# Fitting a nanobody to a universal stress protein

The surface this nanobody covers lies where beta strands meet a helix, a patch of valine and leucine side chains mixed with charged ones. It belongs to a nucleotide-binding universal stress protein of the UspA family, from Actinokineospora auranticolor.

Target sequence: MGVPGAKDGVAVVVVGIDGSQSAMNAFAWATGLARREQARLVLVFVEALTNPAYWTGVSVAGAQEAAAAYVDELRLDATRYLDPIGVPWDVVHLRGDPARGLESVAEEVAADCVVIGRSHHGGRVARSLIAEAARPVVVVP

Starting nanobody: QVQLVESGGGLVQAGGSLRLSCAASGSTLIPLRRGWYRQAPGKQRELVAAINILGKLNYADSVKGRFTLSRDNAKNTVYLQMNSLKPEDTAVYYCNVKSDGDYWGQGTQVTVSS

Here is the predicted structure of the unmutated complex.
């Protein structure tokens, strides 16, 4: 039994985070995968431009501050939860269309799969990623 | 929404050095990728060096070993140290940032005389 080439399996997992329960379920599932595969977990939060504040301009600064605070909490949570179990991680914050954002990150970091919750942005993101799939997509209820 | 400020270009003798910098403003988000492209007269714009959000560097073969890309995330700035410059490095150098879109600087002229 010989040693095969050094790179089968999963090295990078992207997980979409939108603050919903199904995104937290997706995070838990992706964490288990990353731990078993000794893969890097890239947490992606896409601050959606469908927020009315972006079109009116009146509360854009407030929305952006809230999103930044949420991302800070994500980093703290990742530190508390992922560091003790040895899963290396990054948090990525984008603004724009969530499906496009997730795909852009996945391409840029050469993700082996993308994990999202079923109700991520009302299910629209799952449908969009599946329709244009360039890599495996895992949809978590 | 992202504005890019480039500096550091100019005229230099072959064998010399220049350091380009590009500071991003208008957004505090760390971009997916940052780097430099260049365009010589009559040629297509080409990648020179880029660094992605995970810190992975990508250099054009023609500049490997002579150019070094680095970043300062606290200042949202990237630097291109260009050593051992050759006349064929003469071009307009453009800062490029990929985030929620593609953003380009105004370009800075680098001229390397023989």
């Amino acid at each position: 039994m010989g040693v095969p080439g050094a790179k089968d399996g999963v090295a990078v997992v992207v997980v979409g985070i939108d603050g919903s329960q199904s995104a937290m379920n997706a995070f838990a599932w992706a964490t288990g995968l990353a731990r078993r595969e000794q893969a890097r977990l890239v947490l992606v939060f896409v601050e959606a431009l469908t927020n009315p504040a972006y079109w009116t301009g009146v509360s854009v600064a407030g929305a952006q501050e809230a999103a930044a605070a949420y991302v800070d909490e994500l980093r703290l949570d990742a530190t508390r939860y992922l560091d003790p179990i040895g899963v290396p991680w990054d948090v990525v914050h984008l603004r724009g269309d969530p499906a496009r954002g997730l795909e852009s990150v996945a391409e840029e970091v050469a993700a082996d799969c993308v994990v999202i919750g079923r109700s991520h942005h009302g299910g629209r993101v799952a449908r969009s990623l599946i329709a244009e799939a360039a890599r495996p997509v895992v949809v978590v209820p | 929404q992202v504005q890019l400020v480039e500096s550091g270009g100019g005229l230099v003798q072959a064998g010399g050095s220049l350091r380009l910098s590009c500071a991003a403003s208008g957004s505090t988000l760390i971009p997916l990728r940052r780097g430099w492209y260049r365009q010589a007269p009559g040629k297509q714009r080409e990648l020179v060096a880029a660094i992605n959000i995970l810190g992975k560097l990508n250099y054009a073969d023609s500049v490997k070993g002579r150019f070094t890309l680095s970043r300062d995330n606290a200042k949202n700035t990237v630097y291109l140290q260009m050593n051992s410059l050759k006349p064929e490095d003469t071009a307009v150098y453009y800062c490029n940032v990929k985030s929620d879109g593609d953003y380009w600087g105004q370009g800075t002229q680098v001229t390397v005389s023989s």

All structures and outcomes here come from computed models of the complex, not from measurements. Residues are numbered sequentially, without an antibody numbering scheme.

The nanobody starts with all three binding loops engaged. In CDR1, Leu29 lies along target His93, Leu94 and Arg95, Leu32 meets target Leu94 and Ser104, and Arg33 pairs with target Glu108. Asn52 of CDR2 and Lys98 of CDR3 reach the same glutamate, while Ile53 and Leu54 of CDR2 cover target valines.

Each mutant is made from, and compared with, the best design so far: the template. Substitutions are always in the nanobody.

## Mutant 1

Q: What does valine in place of Leu29 do?

A: It ranks worse. Leucine spans target His93, Leu94 and Arg95, whereas valine only grazes His93, probably because it is shorter. A new contact between nanobody Leu54 and target Arg40 does not compensate.

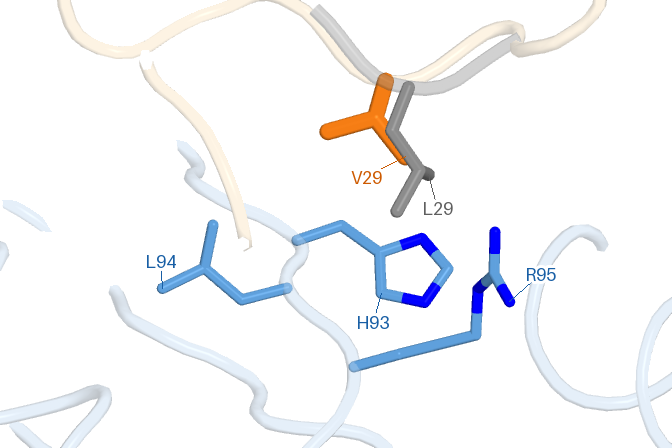
Valine (orange, new) in place of Leu29 (gray, old), beside target His93, Leu94 and Arg95 (blue). In every panel, a dashed line is a polar contact in that particular model; the text goes by what most predictions agree on, which may be fewer bonds.

## Mutant 2

Q: How does phenylalanine in place of Leu54 fare?

A: Far worse. Leucine rests against target Asp90 and Val109, and the mutant cannot be placed reliably. A rigid ring may fit this spot poorly.

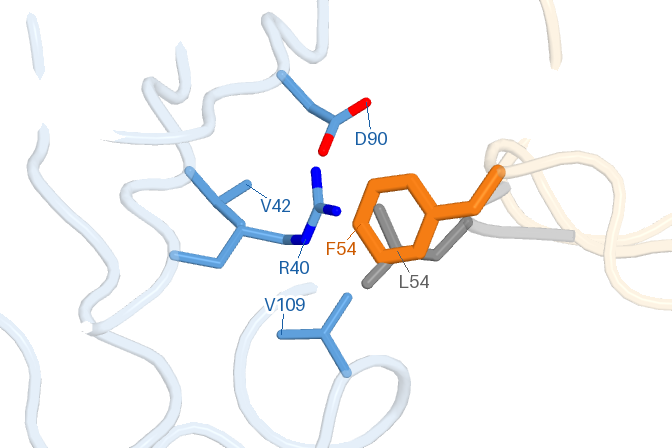
Phenylalanine in place of Leu54, with target Arg40, Val42, Asp90 and Val109.

## Mutant 3

Q: What about lysine in place of Asn52?

A: The mutant ranks far worse. Asparagine hydrogen-bonds to the backbone of target Glu108, and with lysine the docking becomes uncertain. An opposite charge is apparently no substitute for that short polar link.

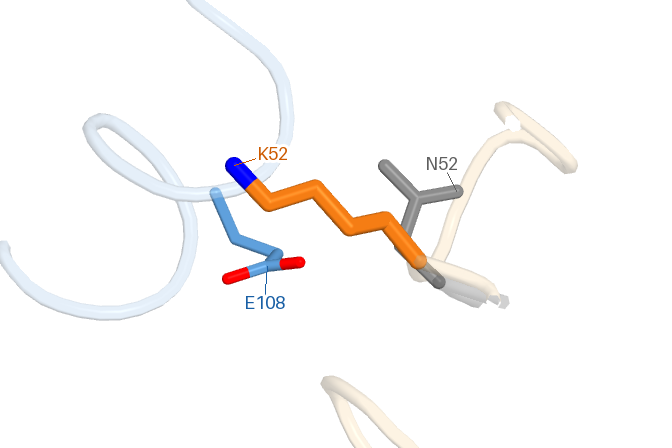
Lysine in place of Asn52, overlaid on the template's pose near target Glu108.

## Mutant 4

Q: What happens with proline in place of Leu29?

A: It ranks worse. Proline keeps target His93 but loses Leu94 and Arg95. Like valine, it seems too compact to reach along the strand.

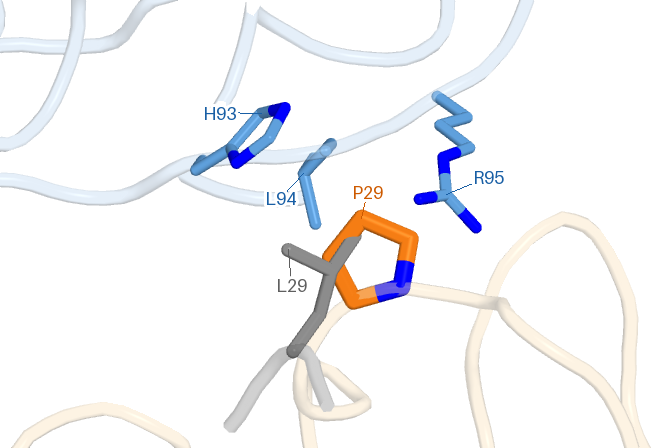
Proline in place of Leu29, with target His93, Leu94 and Arg95.

## Mutant 5

Q: How does asparagine in place of Leu32 compare?

A: It ranks far worse. Leucine sits against target Leu94 and Ser104, while the mutant yields no dependable complex. A polar amide is probably ill suited to covering the target's leucine.

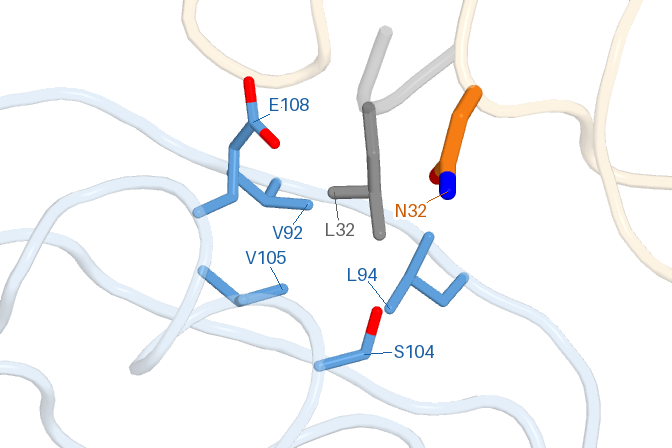
Asparagine in place of Leu32, with target Leu94, Ser104 and Val105.

## Mutant 6

Q: And tryptophan in place of Ile53?

A: The ranking is far worse. Isoleucine nestles against target Val92, where the much larger indole may lack room, though the mutant's placement is too uncertain to tell.

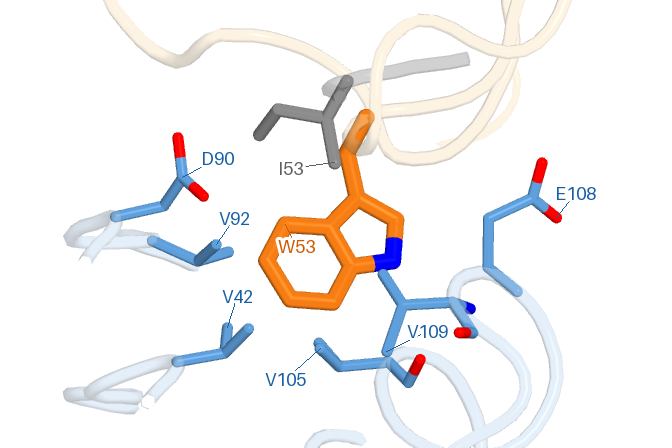
Tryptophan in place of Ile53, overlaid on the template's pose near target Val92, Val105 and Val109.

## Mutant 7

Q: What comes of serine in place of Asn52?

A: It ranks far worse, with no convincing docking. Serine can form hydrogen bonds, but may fall short of the target Glu108 backbone that asparagine reaches.

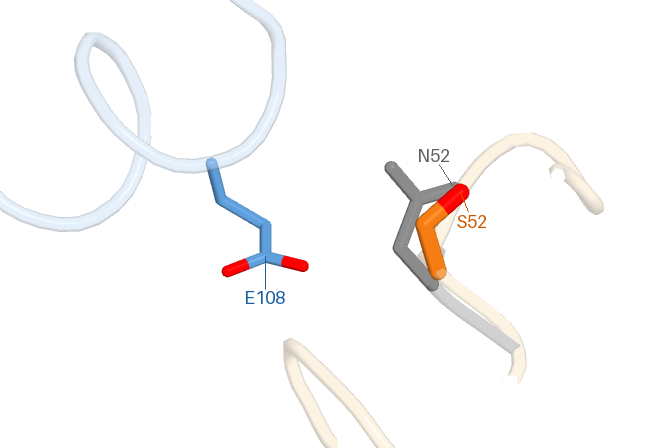
Serine in place of Asn52, superimposed on the template's pose beside target Glu108.

## Mutant 8

Q: How about methionine in place of Asn52?

A: This too ranks far worse and leaves the pose unresolved. Methionine's side chain cannot donate a hydrogen bond to target Glu108. Together with lysine and serine, it suggests that both asparagine's length and its amide matter.

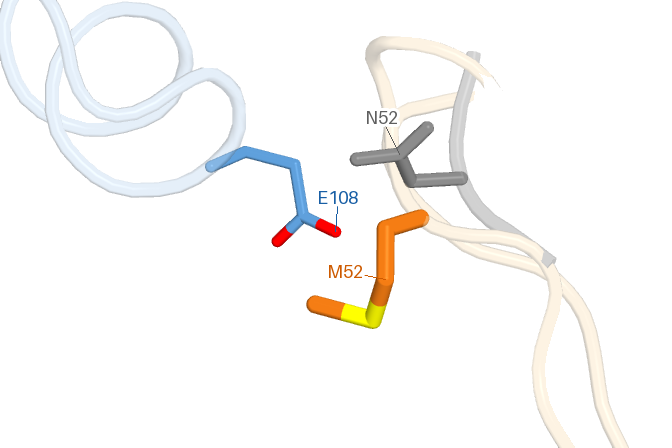
Methionine in place of Asn52, overlaid on the template's pose near target Glu108.

## Mutant 9

Q: What do glycine in place of Arg33 and phenylalanine in place of Leu54 do together?

A: The pair ranks far worse, without a trustworthy pose. Glycine removes a salt bridge to target Glu108, but phenylalanine is already damaging alone, so glycine's own cost is unknown.

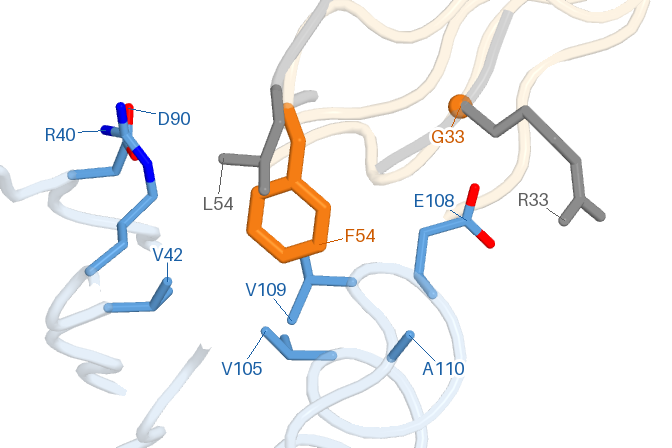
Glycine in place of Arg33 and phenylalanine in place of Leu54, overlaid on the template's pose near target Asp90, Glu108 and Val109.

## Mutant 10

Q: What is the effect of methionine in place of Arg34, in CDR1?

A: The mutant ranks better and becomes the template. Neither side chain touches the target consistently, so the contacts do not explain the gain.

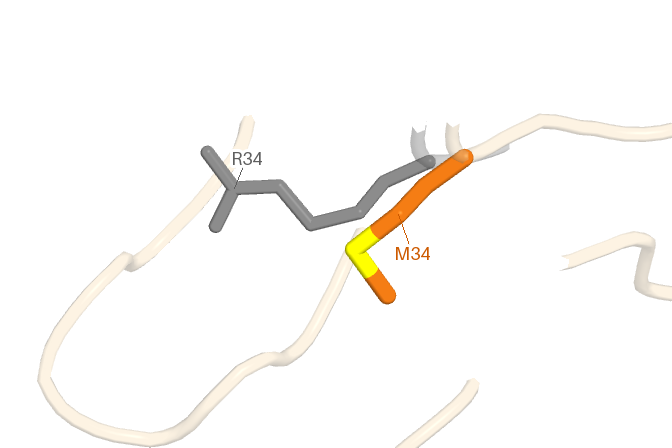
Methionine in place of Arg34, with no target residue near enough to show.

## Mutant 11

Q: How does threonine in place of Ile30, in CDR1, fare?

A: It ranks better and is carried forward. Isoleucine has no stable contact, but threonine leans on target Val92 and hydrogen-bonds to the His93 backbone, including through its own main chain. The smaller, polar residue may let the loop settle along the strand.

Other contacts shift too. Nanobody Leu32 gains target Val105, Ile53 moves from target Val92 to Val109, and Leu54 trades target Asp90 for Val12.

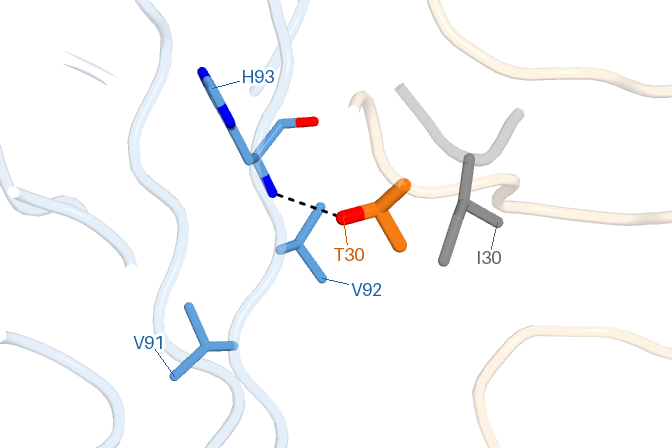
Threonine in place of Ile30, with target Val91, Val92 and His93.

## Mutant 12

Q: What does tyrosine in place of Leu54 do?

A: It ranks far worse. Tyrosine keeps target Arg40 and Val109 and swaps Val12 for Asp90, while nanobody Asn52 loses its hold on target Glu108. The ring may push CDR2 out of position, which would also fit the phenylalanine result.

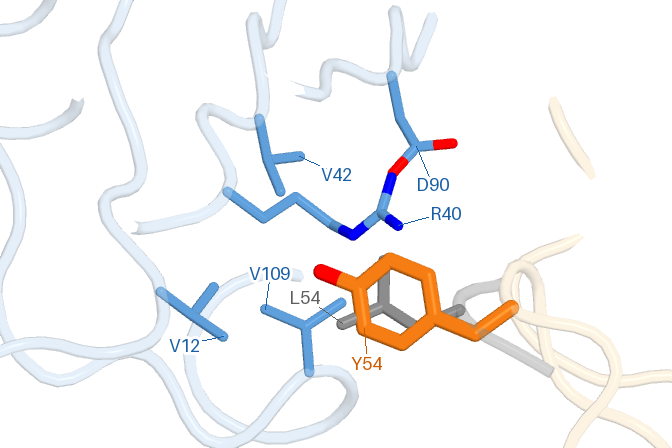
Tyrosine in place of Leu54, with target Val12, Arg40, Asp90 and Val109.

## Mutant 13

Q: And tyrosine in place of Leu29?

A: The ranking is about the same, so the template stays. Tyrosine preserves leucine's contacts and hydrogen-bonds to target Glu47. Nanobody Asp100 gains a salt bridge to target Arg95, while Leu54 loses target Val12. Extra contacts need not improve predicted binding.

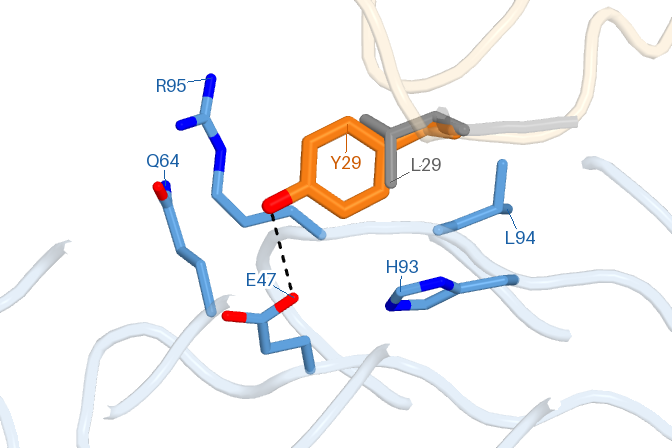
Tyrosine in place of Leu29, with target Glu47, His93, Leu94 and Arg95.

## Mutant 14

Q: What happens with glutamate in place of Leu29 and arginine in place of Lys98?

A: Together they rank far worse. In the template, leucine covers target His93 through Arg95 and lysine forms a salt bridge with target Glu108. The mutant has no reliable placement, and neither substitution can be singled out.

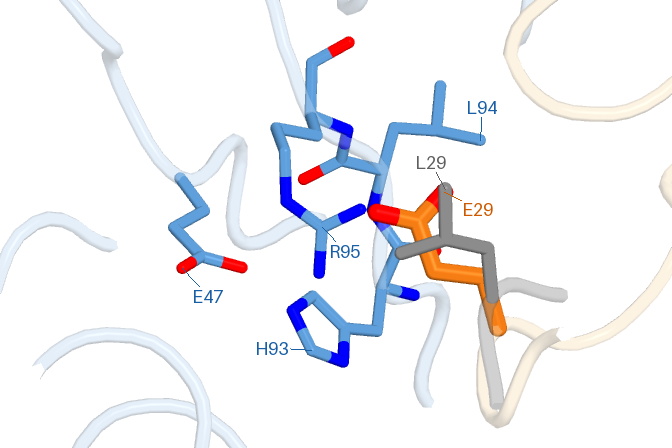
Glutamate in place of Leu29, overlaid on the template's pose near target Glu47, His93, Leu94 and Arg95.

## Mutant 15

Q: How does arginine in place of Ser99, in CDR3, compare?

A: It ranks worse. Serine brushes target Leu94, while arginine finds no steady partner. Nanobody Ile53 and Leu54 return to target Val92 and Asp90, respectively. Nanobody Thr30 loses target Val92 and its hydrogen bonds to His93, which is the likely cost.

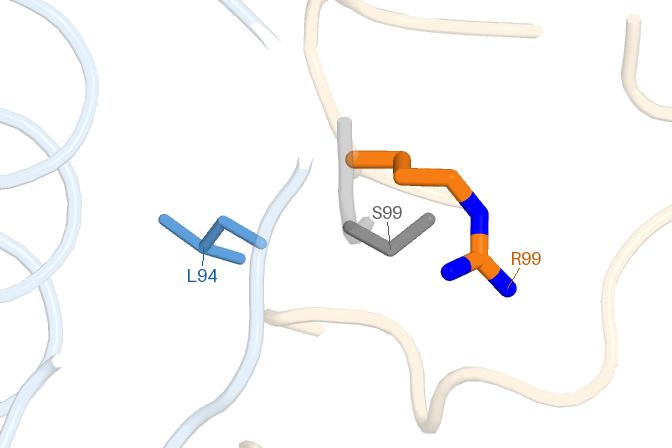
Arginine in place of Ser99, with target Leu94.

## Mutant 16

Q: What happens with glutamate in place of Leu29 and serine in place of Asp100, in CDR3?

A: This pair ranks better, and both enter the template. Glutamate gives up target His93 but still lies against Leu94 and Arg95, and hydrogen-bonds to the Arg95 backbone. Nanobody Thr28 gains a backbone hydrogen bond to target His93, while Leu54 loses target Val12.

Serine, like aspartate, only skims target Leu94 and Arg95. Removing that negative charge may help accommodate the glutamate, but neither substitution is tested alone.

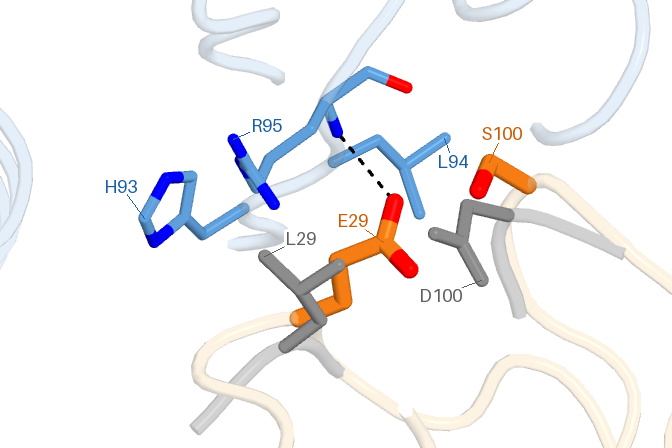
Glutamate in place of Leu29 and serine in place of Asp100, with target His93, Leu94 and Arg95.

## Mutant 17

Q: What about valine in place of Ile53 and aspartate in place of Leu54?

A: The result is far worse. Position 53 slips from target Val109 to Val92, and aspartate scarcely reaches target Arg40, Asp90 or Val109. Losing hydrophobic cover over Val109 is a plausible cause.

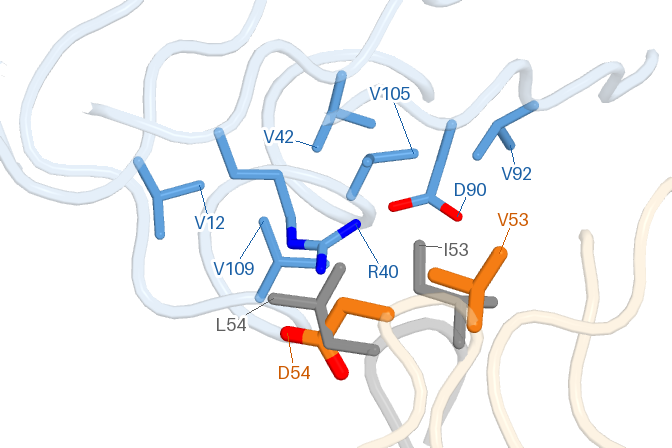
Valine in place of Ile53 and aspartate in place of Leu54, with target Arg40, Asp90, Val92 and Val109.

## Mutant 18

Q: How do histidine in place of Ser99 and glycine in place of Ser100 fare?

A: They rank far worse. Both serines touch the target only lightly. Histidine presses on target Leu94 and hydrogen-bonds to the His93 backbone, while glycine just grazes Leu94. Nanobody Glu29 turns to target His93, abandoning Leu94 and the Arg95 backbone, and nanobody Thr28 loses its hydrogen bond. CDR3 appears to gain contacts at CDR1's expense.

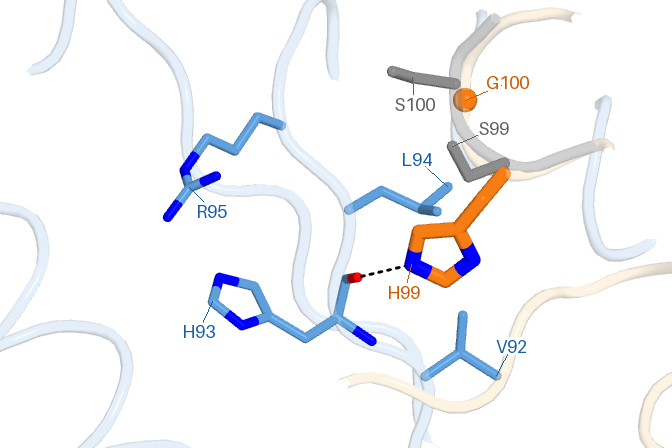
Histidine in place of Ser99 and glycine in place of Ser100, with target Val92 through Arg95.

## What this target wants

The best design is mutant 16, which ranks far better than the start and has a confidently predicted interface. It carries glutamate in place of Leu29, threonine in place of Ile30, methionine in place of Arg34 and serine in place of Asp100.

Final nanobody: QVQLVESGGGLVQAGGSLRLSCAASGSTETPLRMGWYRQAPGKQRELVAAINILGKLNYADSVKGRFTLSRDNAKNTVYLQMNSLKPEDTAVYYCNVKSSGDYWGQGTQVTVSS

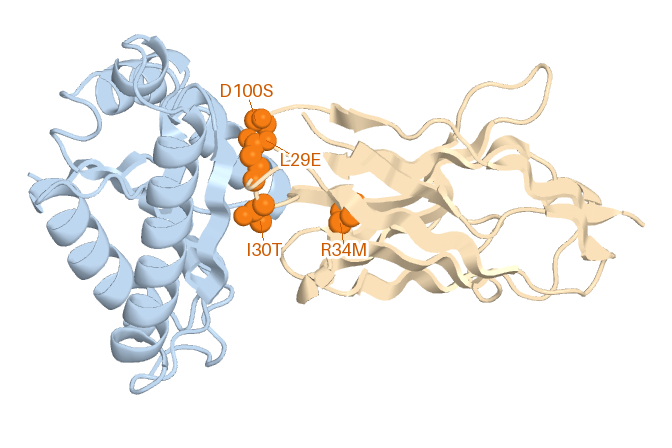
The final complex, with the target pale blue, the nanobody pale orange and the substituted side chains as orange spheres.

The predictions favor a CDR1 that hydrogen-bonds along the target strand from His93 to Arg95, using nanobody Thr28, Glu29 and Thr30. Position 29 seems to need reach: leucine, tyrosine or, alongside Ser100, glutamate. Methionine is preferred to arginine at 34, despite making no steady contact.

Toward the helix, the models favor aliphatic side chains, with nanobody Leu32 over target Leu94 and Val105, and Ile53 and Leu54 over target Val109. Target Glu108 is held by the nanobody's positively charged Arg33 and the amide of its Asn52. The starting salt bridge from nanobody Lys98 is not among the final contacts.

The predictions argue against compact residues at 29, asparagine at 32, aromatic rings at 53 or 54, replacing Asn52, and CDR3 changes that disturb CDR1's hold on the strand.